The target is the protein component of ribonuclease P from Syntrophotalea, and the sequence used may cover only one domain of it. The site is a largely helical surface, rich in aromatic side chains, together with the neighbouring N-terminal strand. The binder is a 118-residue nanobody. Nothing here has been tested at the bench: all structures and effects on binding are computed.

Target sequence: MKTLGFSLSRCSKIRCSDEYRRLRRNGRRRHTRNFIIYTQLRENSGPARLGLTVSRKVGRAVTRNRVKRLLREFFRLHQSFIGCGQDVSIVAKPGAANLDYWQICDELAFLFRPDIVEKSP

Starting nanobody: QVKLEESGGGLVQAGGSLRLSCAASGRTDSIHTMGWFRQTPGKERELVAAIFIRSGSPHYADSVKGRFTISRDNAKSTVYLQMNSLKPEDTAVYYCAATDPDDMALYWGPGTQVTVSS

This is the structural model for those sequences.
């Protein structure tokens, strides 16, 4: 069975500066080798949303656009794996310019655990 | 197009084991990620385990970590879910899912019932 209703629309994007600021101030932050990732579970249900920051530190426009495209492809295909209600902001570090799609998947796979809350011993 | 078919479900006593299989057919060479979801009546599907097909890197929900193992056989285009130490709360319909970035599509199998009796 193929799910044709898998959304590709802009409703899956973080849309305004205030939402970005709240996520960065209040969300959980995680560093990977090539990204800084902020996550926060919204009060409302709805599809997971994505925000991207790929600055000139990553490279020229062609390189930055490639990194953005690969990150969007990862998110669109794995939105169900990430889970409802998650806001995700990804800030690319300079090394992201050298990643292929599979390397991006490996670095972002921790997002497949939306229900996991690590407890202190 | 990709078609997914699950097998291996059934009835088992608590503490027992089952092995689910999901065979992918059709245009399988572009599948990037496969996984298992489960659903009980009245609840949304939840991710159980996922695996990246090329790297073999697995990921698990906390509720099954240490008890379930996802694995792959790329030659057969098949993924497996070994479910050990089963609990009644594992009772659900288990669905195989696969992503195909060439089609920008998420495919689902029809599901297989797993019932764990106390």
């Amino acid at each position: 069975m193929k799910t044709l209703g898998f959304s590709l629309s802009r409703c899956s994007k973080i849309r305004c500066s205030d939402e970005y600021r709240r996520l960065r101030r209040n969300g959980r932050r995680r560093h990977t080798r090539n990204f800084i990732i902020y996550t926060q579970l919204r009060e409302n249900s709805g599809p997971a949303r994505l925000g991207l920051t790929v600055s000139r530190k990553v490279g020229r426009a062609v390189t930055r656009n490639r990194v953005k495209r690969l990150l969007r492809e990862f998110f669109r295909l794995h939105q169900s794996f990430i889970g409802c209600g998650q806001d995700v902001s990804i800030v690319a570090k300079p090394g992201a310019a050298n990643l292929d799609y599979w390397q991006i998947c490996d670095e972002l796979a921790f997002l497949f655990r939306p229900d996991i809350v690590e407890k202190s011993p | 197009q990709v078609k997914l078919e699950e097998s291996g479900g059934g009835l088992v006593q608590a503490g027992g084991s089952l092995r689910l299989s999901c065979a992918a057919s059709g245009r399988t060479d572009s599948i990037h990620t496969m996984g298992w979801f489960r659903q009980t009546p009245g609840k949304e599907r939840e991710l159980v385990a996922a695996i990246f097909i090329r790297s073999g890197s697995p990921h698990y929900a906390d509720s099954v970590k240490g008890r379930f193992t996802i694995s792959r056989d790329n030659a057969k285009s098949t993924v497996y879910l070994q479910m050990n130490s089963l609990k009644p709360e594992d009772t659900a319909v288990y669905y195989c899912a696969a992503t195909d970035p060439d089609d920008m599509a998420l495919y689902w199998g029809p599901g297989t019932q797993v019932t764990v009796s106390s």

Numbering runs sequentially along each chain and follows no antibody scheme. At the outset, binder Thr33, Phe37, Leu47, Ala50 and Thr99 gather around target Phe81. The binder's CDR2 lies against the target helix carrying Trp102 to Phe112, and its CDR3 covers target Arg76 and Leu77. Each step makes one swap in the current lead, the best design so far, and is judged against it.

Step 1. What does Thr33Val do in the binder's CDR1?

Prediction: The swap is expected to be damaging. Thr33 hydrogen-bonds to target His78 and rests against His78 and Phe81, whereas the variant cannot be placed with confidence. Valine has nearly the same shape but no hydroxyl, which suggests that the hydrogen bond matters. The starting design stays.

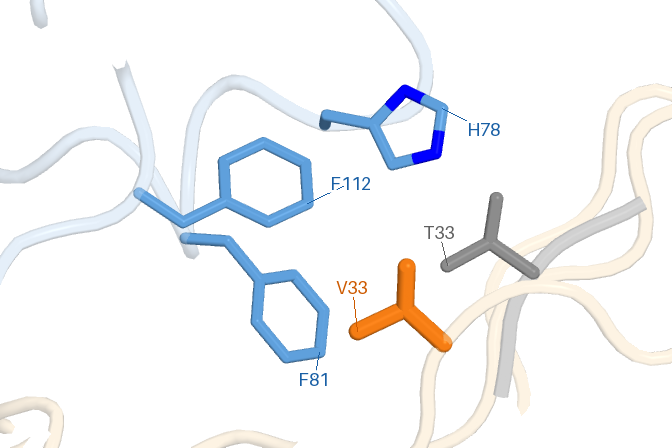
Thr33Val beside target His78, Phe81 and Phe112, with the old side chain gray, the new one orange and target residues blue. Only one of the repeated predictions is pictured each time, with dashes for its possible hydrogen bonds; the text goes by what most predictions agree on, which may be fewer bonds.

Step 2. How does Ala50Ile fare in CDR2?

Prediction: It is modelled as damaging and is dropped. The alanine methyl sits against target Phe81 and Phe112, and with isoleucine no reliable binding arrangement emerges. A branched side chain probably needs more room than these rings allow.

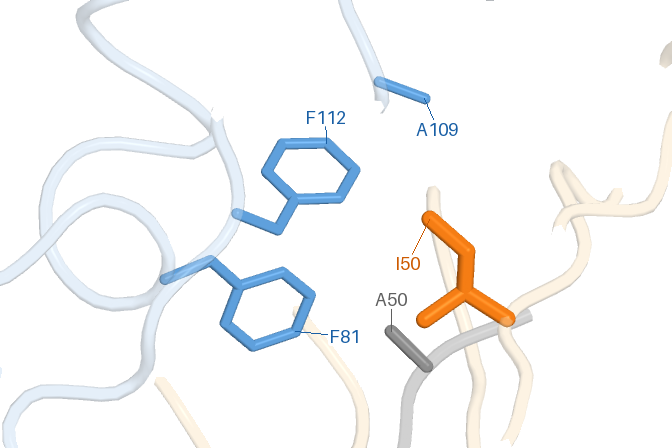
Ala50Ile with target Phe81, Ala109 and Phe112.

Step 3. What comes of Ile53Leu, also in CDR2?

Prediction: This swap is predicted to be advantageous, and the variant becomes the current lead. Neither isomer touches the target consistently, and the only contact change is that binder Phe52 leaves target Asp106. The contacts do not explain the gain.

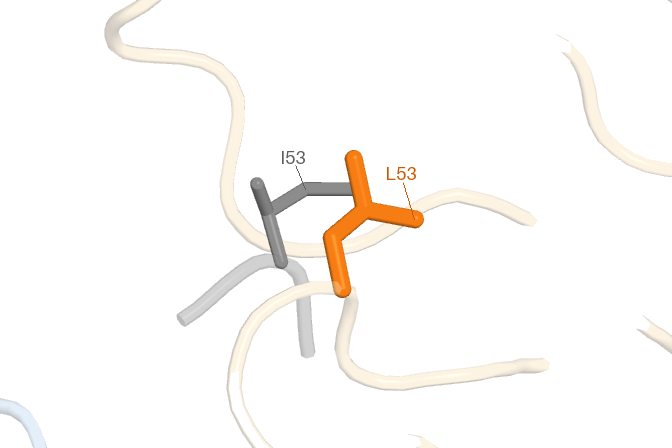
Ile53Leu, with no target residue near enough to be drawn.

Step 4. What is the effect of Ala105Met in CDR3?

Prediction: Methionine should be tolerated, with no clear change in predicted binding, so the lead is unchanged. Alanine grazes target Thr3, Leu4 and Leu77, while methionine grazes Lys2, Thr3 and Leu77. The longer chain apparently finds no pocket to fill.

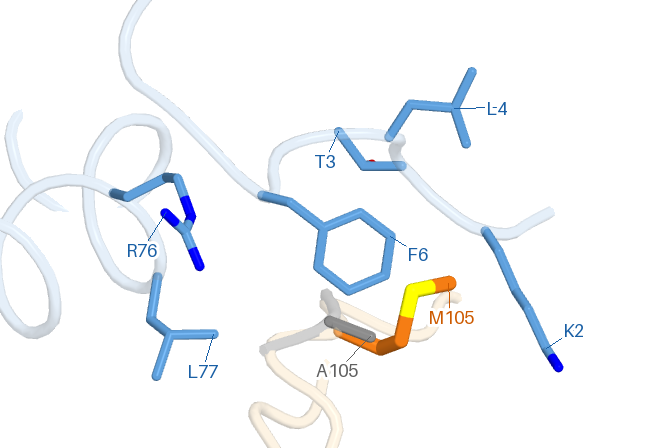
Ala105Met near target Lys2, Thr3, Leu4 and Leu77.

Step 5. How does the binder respond to Thr33Asn?

Prediction: The computed effect is severely damaging, and the swap is discarded. Threonine's hold on target His78 and Phe81 gives way to an uncertain placement of the binder. Asparagine can form hydrogen bonds, but its longer, planar amide probably cannot reproduce threonine's geometry.

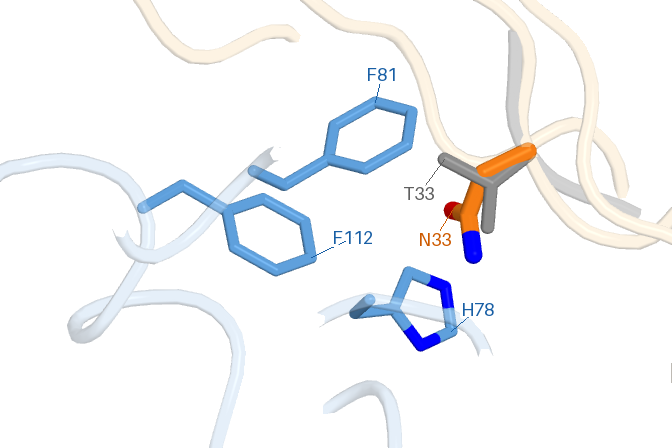
Thr33Asn laid onto the earlier design's pose, with target His78, Phe81 and Phe112.

Step 6. What happens with Ala50Leu?

Prediction: Leucine is expected to be damaging and is not kept. It retains alanine's contact with target Phe112 but loses Phe81, and the binder shifts. Binder Phe37, Leu47 and His59 each lose a contact, while Ala97 and Leu106 reach target Phe81 and His32 bonds to target Tyr101. As with isoleucine, the extra bulk seems hard to accommodate.

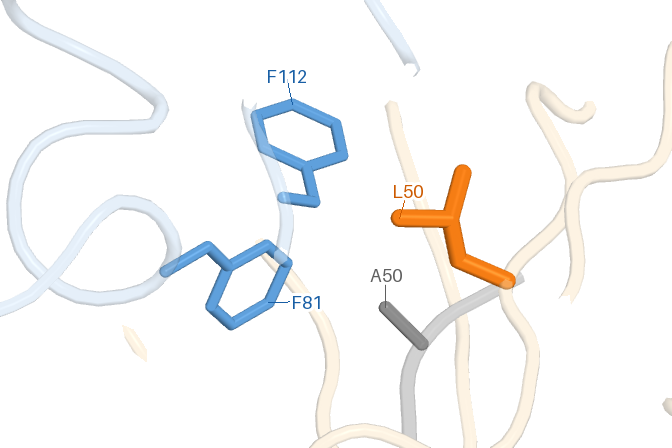
Ala50Leu with target Phe81 and Phe112.

Step 7. What does Gly35Arg bring to CDR1?

Prediction: The model finds it strongly damaging, and glycine stays. Gly35 only brushes target Phe81, and the arginine variant has no dependable position on the target. A long, charged side chain likely crowds this hydrophobic part of the interface.

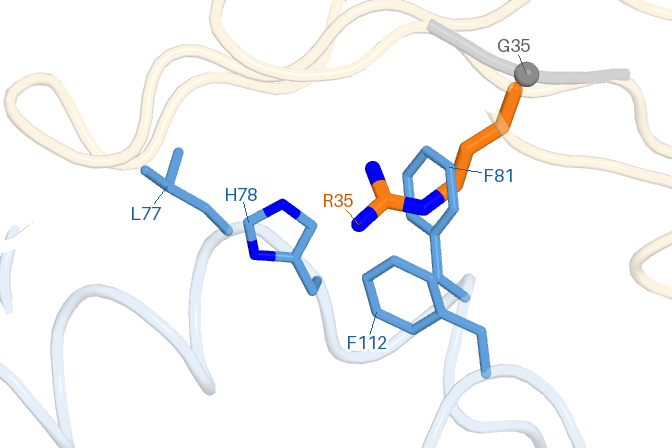
Gly35Arg laid onto the earlier design's pose, with target Leu77, His78, Phe81 and Phe112.

Step 8. How does Asp100Asn play out in CDR3?

Prediction: Binding is computed to be about the same, so the swap is tolerated but not adopted. Both side chains merely skim target Leu77, and the negative charge appears dispensable. Binder Phe52 regains its contact with target Asp106, to no evident benefit.

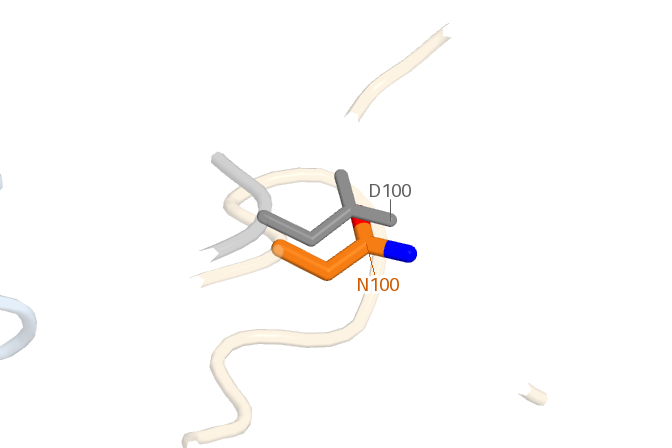
Asp100Asn, with no target residue close enough to appear.

Step 9. What follows from Met104Arg in CDR3?

Prediction: Arginine is predicted to be tolerated, leaving the current lead in place. Methionine lies against target Glu73, Arg76 and Leu77. Arginine trades that packing for a backbone hydrogen bond to Arg76, but brings its positive charge close to that same residue. Binder Ala105 also meets target Lys2, and the gains and losses may cancel.

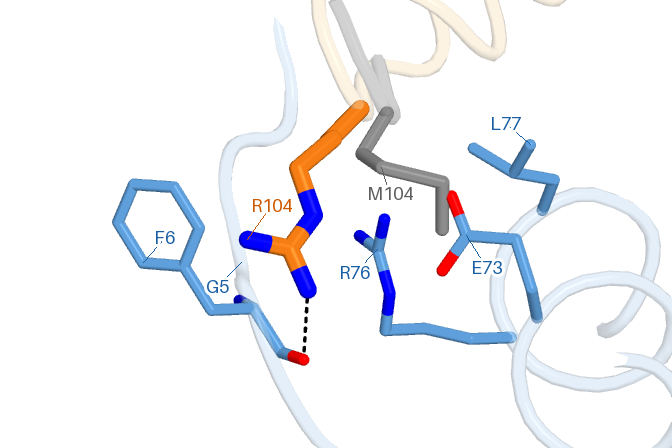
Met104Arg with target Glu73, Arg76 and Leu77.

Step 10. What does Thr33Gly do?

Prediction: A heavily damaging effect is expected, and the swap is set aside. Glycine has neither the hydroxyl that bonds to target His78 nor the carbons that meet Phe81. Their absence plausibly explains why no trustworthy complex is found.

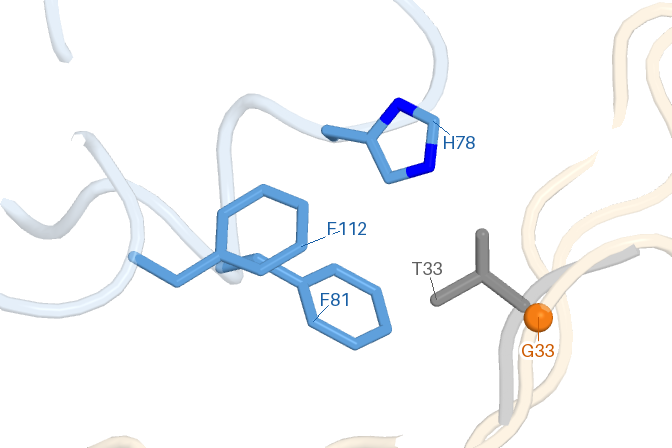
Thr33Gly laid onto the earlier design's pose, with target His78, Phe81 and Phe112.

Step 11. How does His59Phe fare in CDR2?

Prediction: It is modelled as damaging, so histidine remains. The ring moves from target Ala109 and Phe112 to Phe112 and Arg113. Binder His32 and Arg54 gain polar links to target Asp106, and Thr99 reaches target His78. However, binder His32 leaves target Tyr101 and Thr33 loses its hold on His78, which may outweigh those additions.

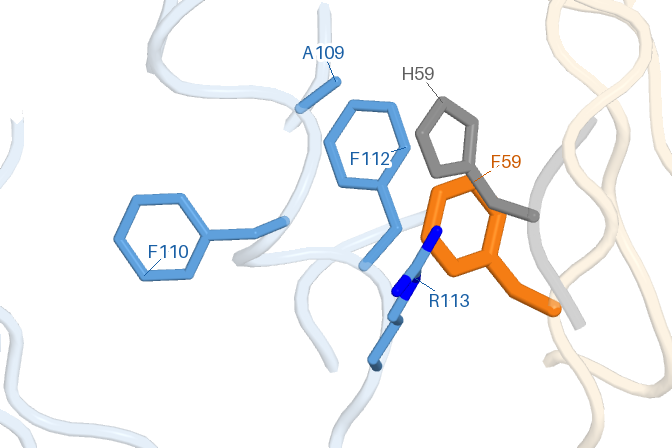
His59Phe with target Ala109, Phe112 and Arg113.

Step 12. What is the result of Phe52Leu in CDR2?

Prediction: The swap is predicted to be highly advantageous, and this variant takes over as the current lead. Leucine keeps phenylalanine's contacts with target Cys105 and Ala109, gives up Phe112 and adds Asp106. Three hydrogen bonds appear: binder His32 to target Trp102, binder Ser55 to target Asp106, and binder His59 to the backbone of target Ala109. The smaller side chain probably lets the loops settle more snugly against this helix.

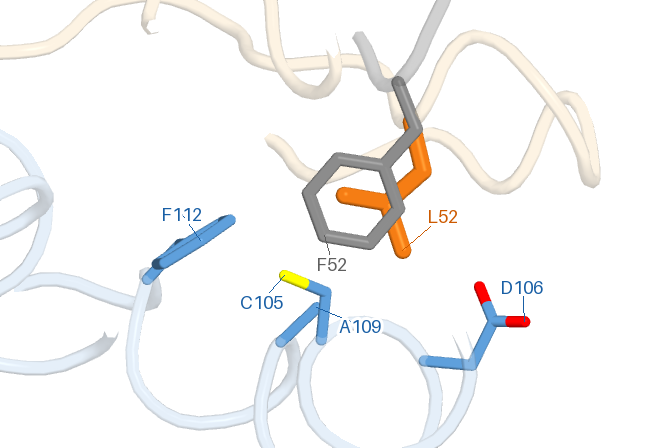
Phe52Leu with target Cys105, Asp106, Ala109 and Phe112.

Step 13. What does Thr33Ile change?

Prediction: Isoleucine comes out as very damaging in the model and is dropped. It keeps the packing that threonine now makes with target Phe81 and Phe112, but loses His78 entirely. Binder His32 also slips from target Tyr101 and Trp102 toward Cys105. A new salt bridge from binder Arg54 to target Asp106 evidently does not compensate.

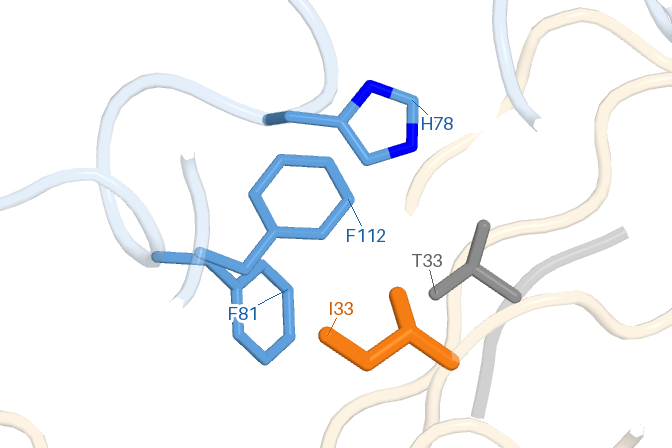
Thr33Ile with target His78, Phe81 and Phe112.

Step 14. What comes of Gly35Ser?

Prediction: Serine is expected to be sharply damaging, and the lead stands. It presses on target Phe81, which glycine hardly reaches. Meanwhile, binder Thr33 loses its bond to target His78, and binder His32 moves from target Tyr101 and Trp102 to Cys105 and Asp106. Together with the arginine result, this suggests that even a small side chain displaces CDR1.

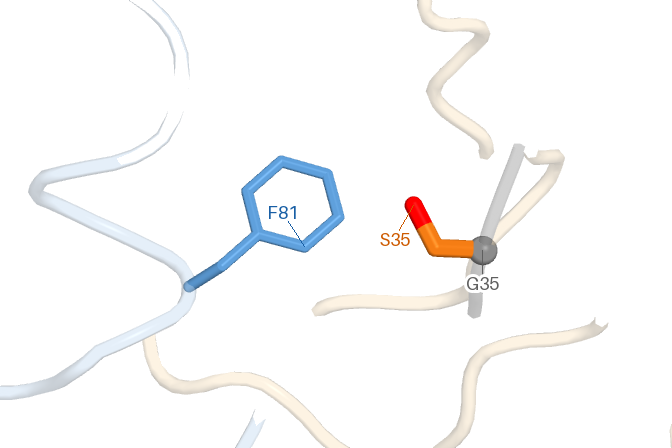
Gly35Ser with target Phe81.

Step 15. How does Ser55Asp behave in CDR2?

Prediction: The calculation marks it as severely damaging, so serine is retained. Ser55 hydrogen-bonds to target Asp106, while aspartate makes no lasting contact, probably because the two carboxylates repel. Binder Arg54 and His32 engage target Asp106 instead, but the CDR1 hydrogen bonds to target His78 and Trp102 are lost.

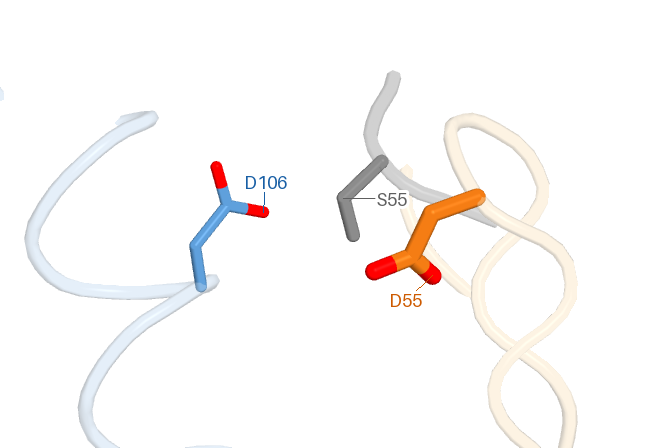
Ser55Asp with target Asp106.

Step 16. What effect does Ala105Gln have?

Prediction: Glutamine should be tolerated, with predicted binding much as before, and is not carried forward. Alanine now rests on target Lys2, whereas glutamine only brushes Leu77. Binder Lys65 also ceases to sit near the like charge of target Arg113. As with methionine, this peripheral position seems to matter little.

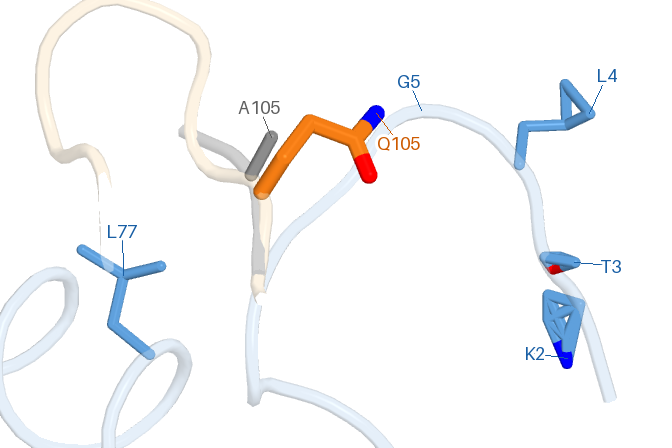
Ala105Gln near target Lys2, Thr3, Leu4 and Leu77.

Step 17. What does Arg54Lys do in CDR2?

Prediction: The model treats it as neutral, and the current lead keeps arginine. Both residues lie against target Trp102. Either long, positively charged side chain appears to suit that aromatic ring.

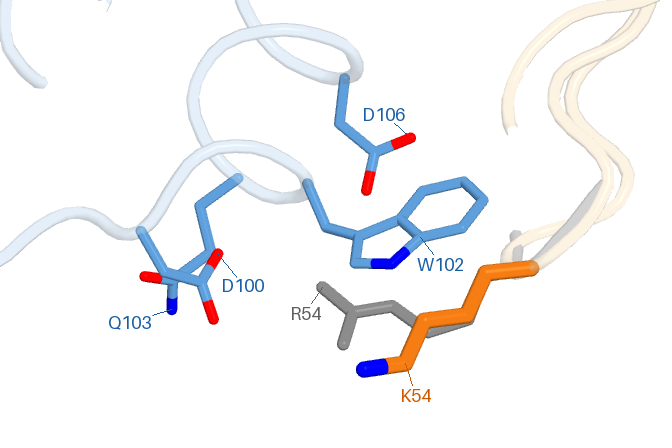
Arg54Lys with target Trp102 and Asp106.

Step 18. How does Asp103Arg fare in CDR3?

Prediction: The charge reversal is computed to be tolerated, with no clear gain, and is not adopted. Neither residue holds a contact with the target, which likely explains the indifference. Binder His59 loses its bond to the backbone of target Ala109 without noticeable cost.

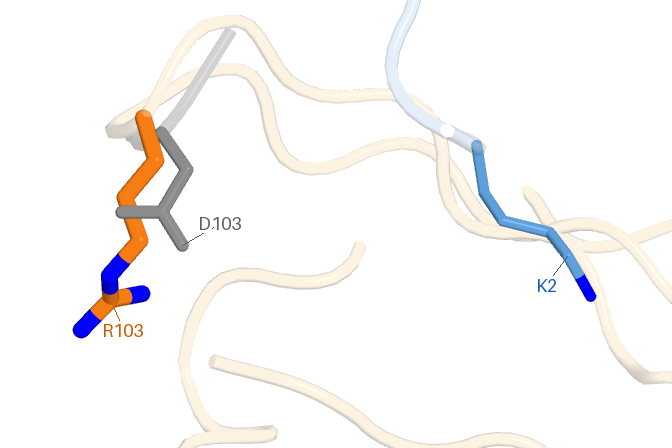
Asp103Arg with target Lys2.

Step 19. What happens with Thr33Ala?

Prediction: Alanine is predicted to be strongly damaging and is discarded. It scarcely reaches target Phe112 and loses threonine's contacts with His78 and Phe81. Binder Thr99 bonds to target His78 instead, but binder His32 leaves target Tyr101 and Trp102, and Leu52 leaves target Cys105. Across these substitutions, threonine's hydroxyl and compact branched shape both appear necessary.

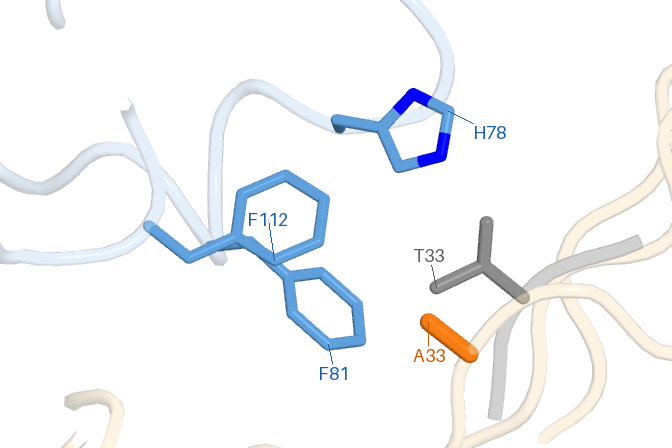
Thr33Ala with target His78, Phe81 and Phe112.

The best design overall carries Phe52Leu+Ile53Leu. It is predicted to bind far better than the starting nanobody, and its interface is modelled with confidence.

Final nanobody: QVKLEESGGGLVQAGGSLRLSCAASGRTDSIHTMGWFRQTPGKERELVAAILLRSGSPHYADSVKGRFTISRDNAKSTVYLQMNSLKPEDTAVYYCAATDPDDMALYWGPGTQVTVSS

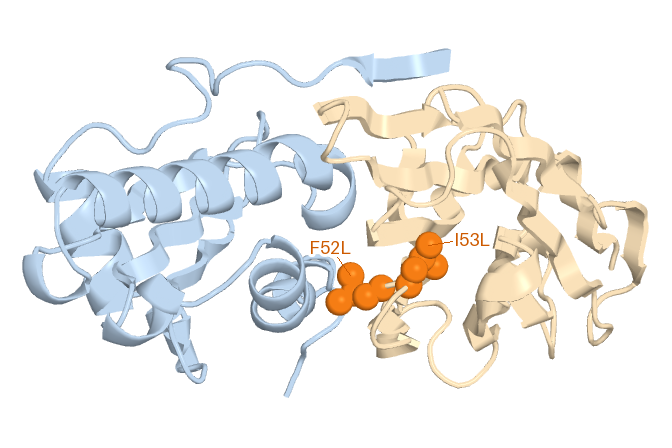
The whole final complex, with the target pale blue, the binder pale orange and the side chains that differ from the start as orange spheres.

The predictions favor a close fit around target His78, Phe81 and Phe112. On the binder, that means threonine at 33 to bond with target His78, glycine at 35 and alanine at 50. Binder Phe37, Leu47 and Thr99 complete this patch, although they were never varied.

Along the target helix from Trp102 to Phe112, the predictions favor leucine over phenylalanine at binder position 52, serine at 55 facing target Asp106, and histidine at 59. Arginine or lysine serves at 54, and leucine is preferred at 53 for reasons the contacts leave open. Binder positions 100, 103, 104 and 105 accept the swaps tried without predicted gain.

Avoid replacing binder Thr33, adding bulk at 35 or 50, or placing a negative charge at 55. Be wary of new contacts that come at the expense of binder Thr33's bond to target His78, or of binder His32's seat on target Tyr101 and Trp102, since those losses repeatedly accompany weaker predicted binding.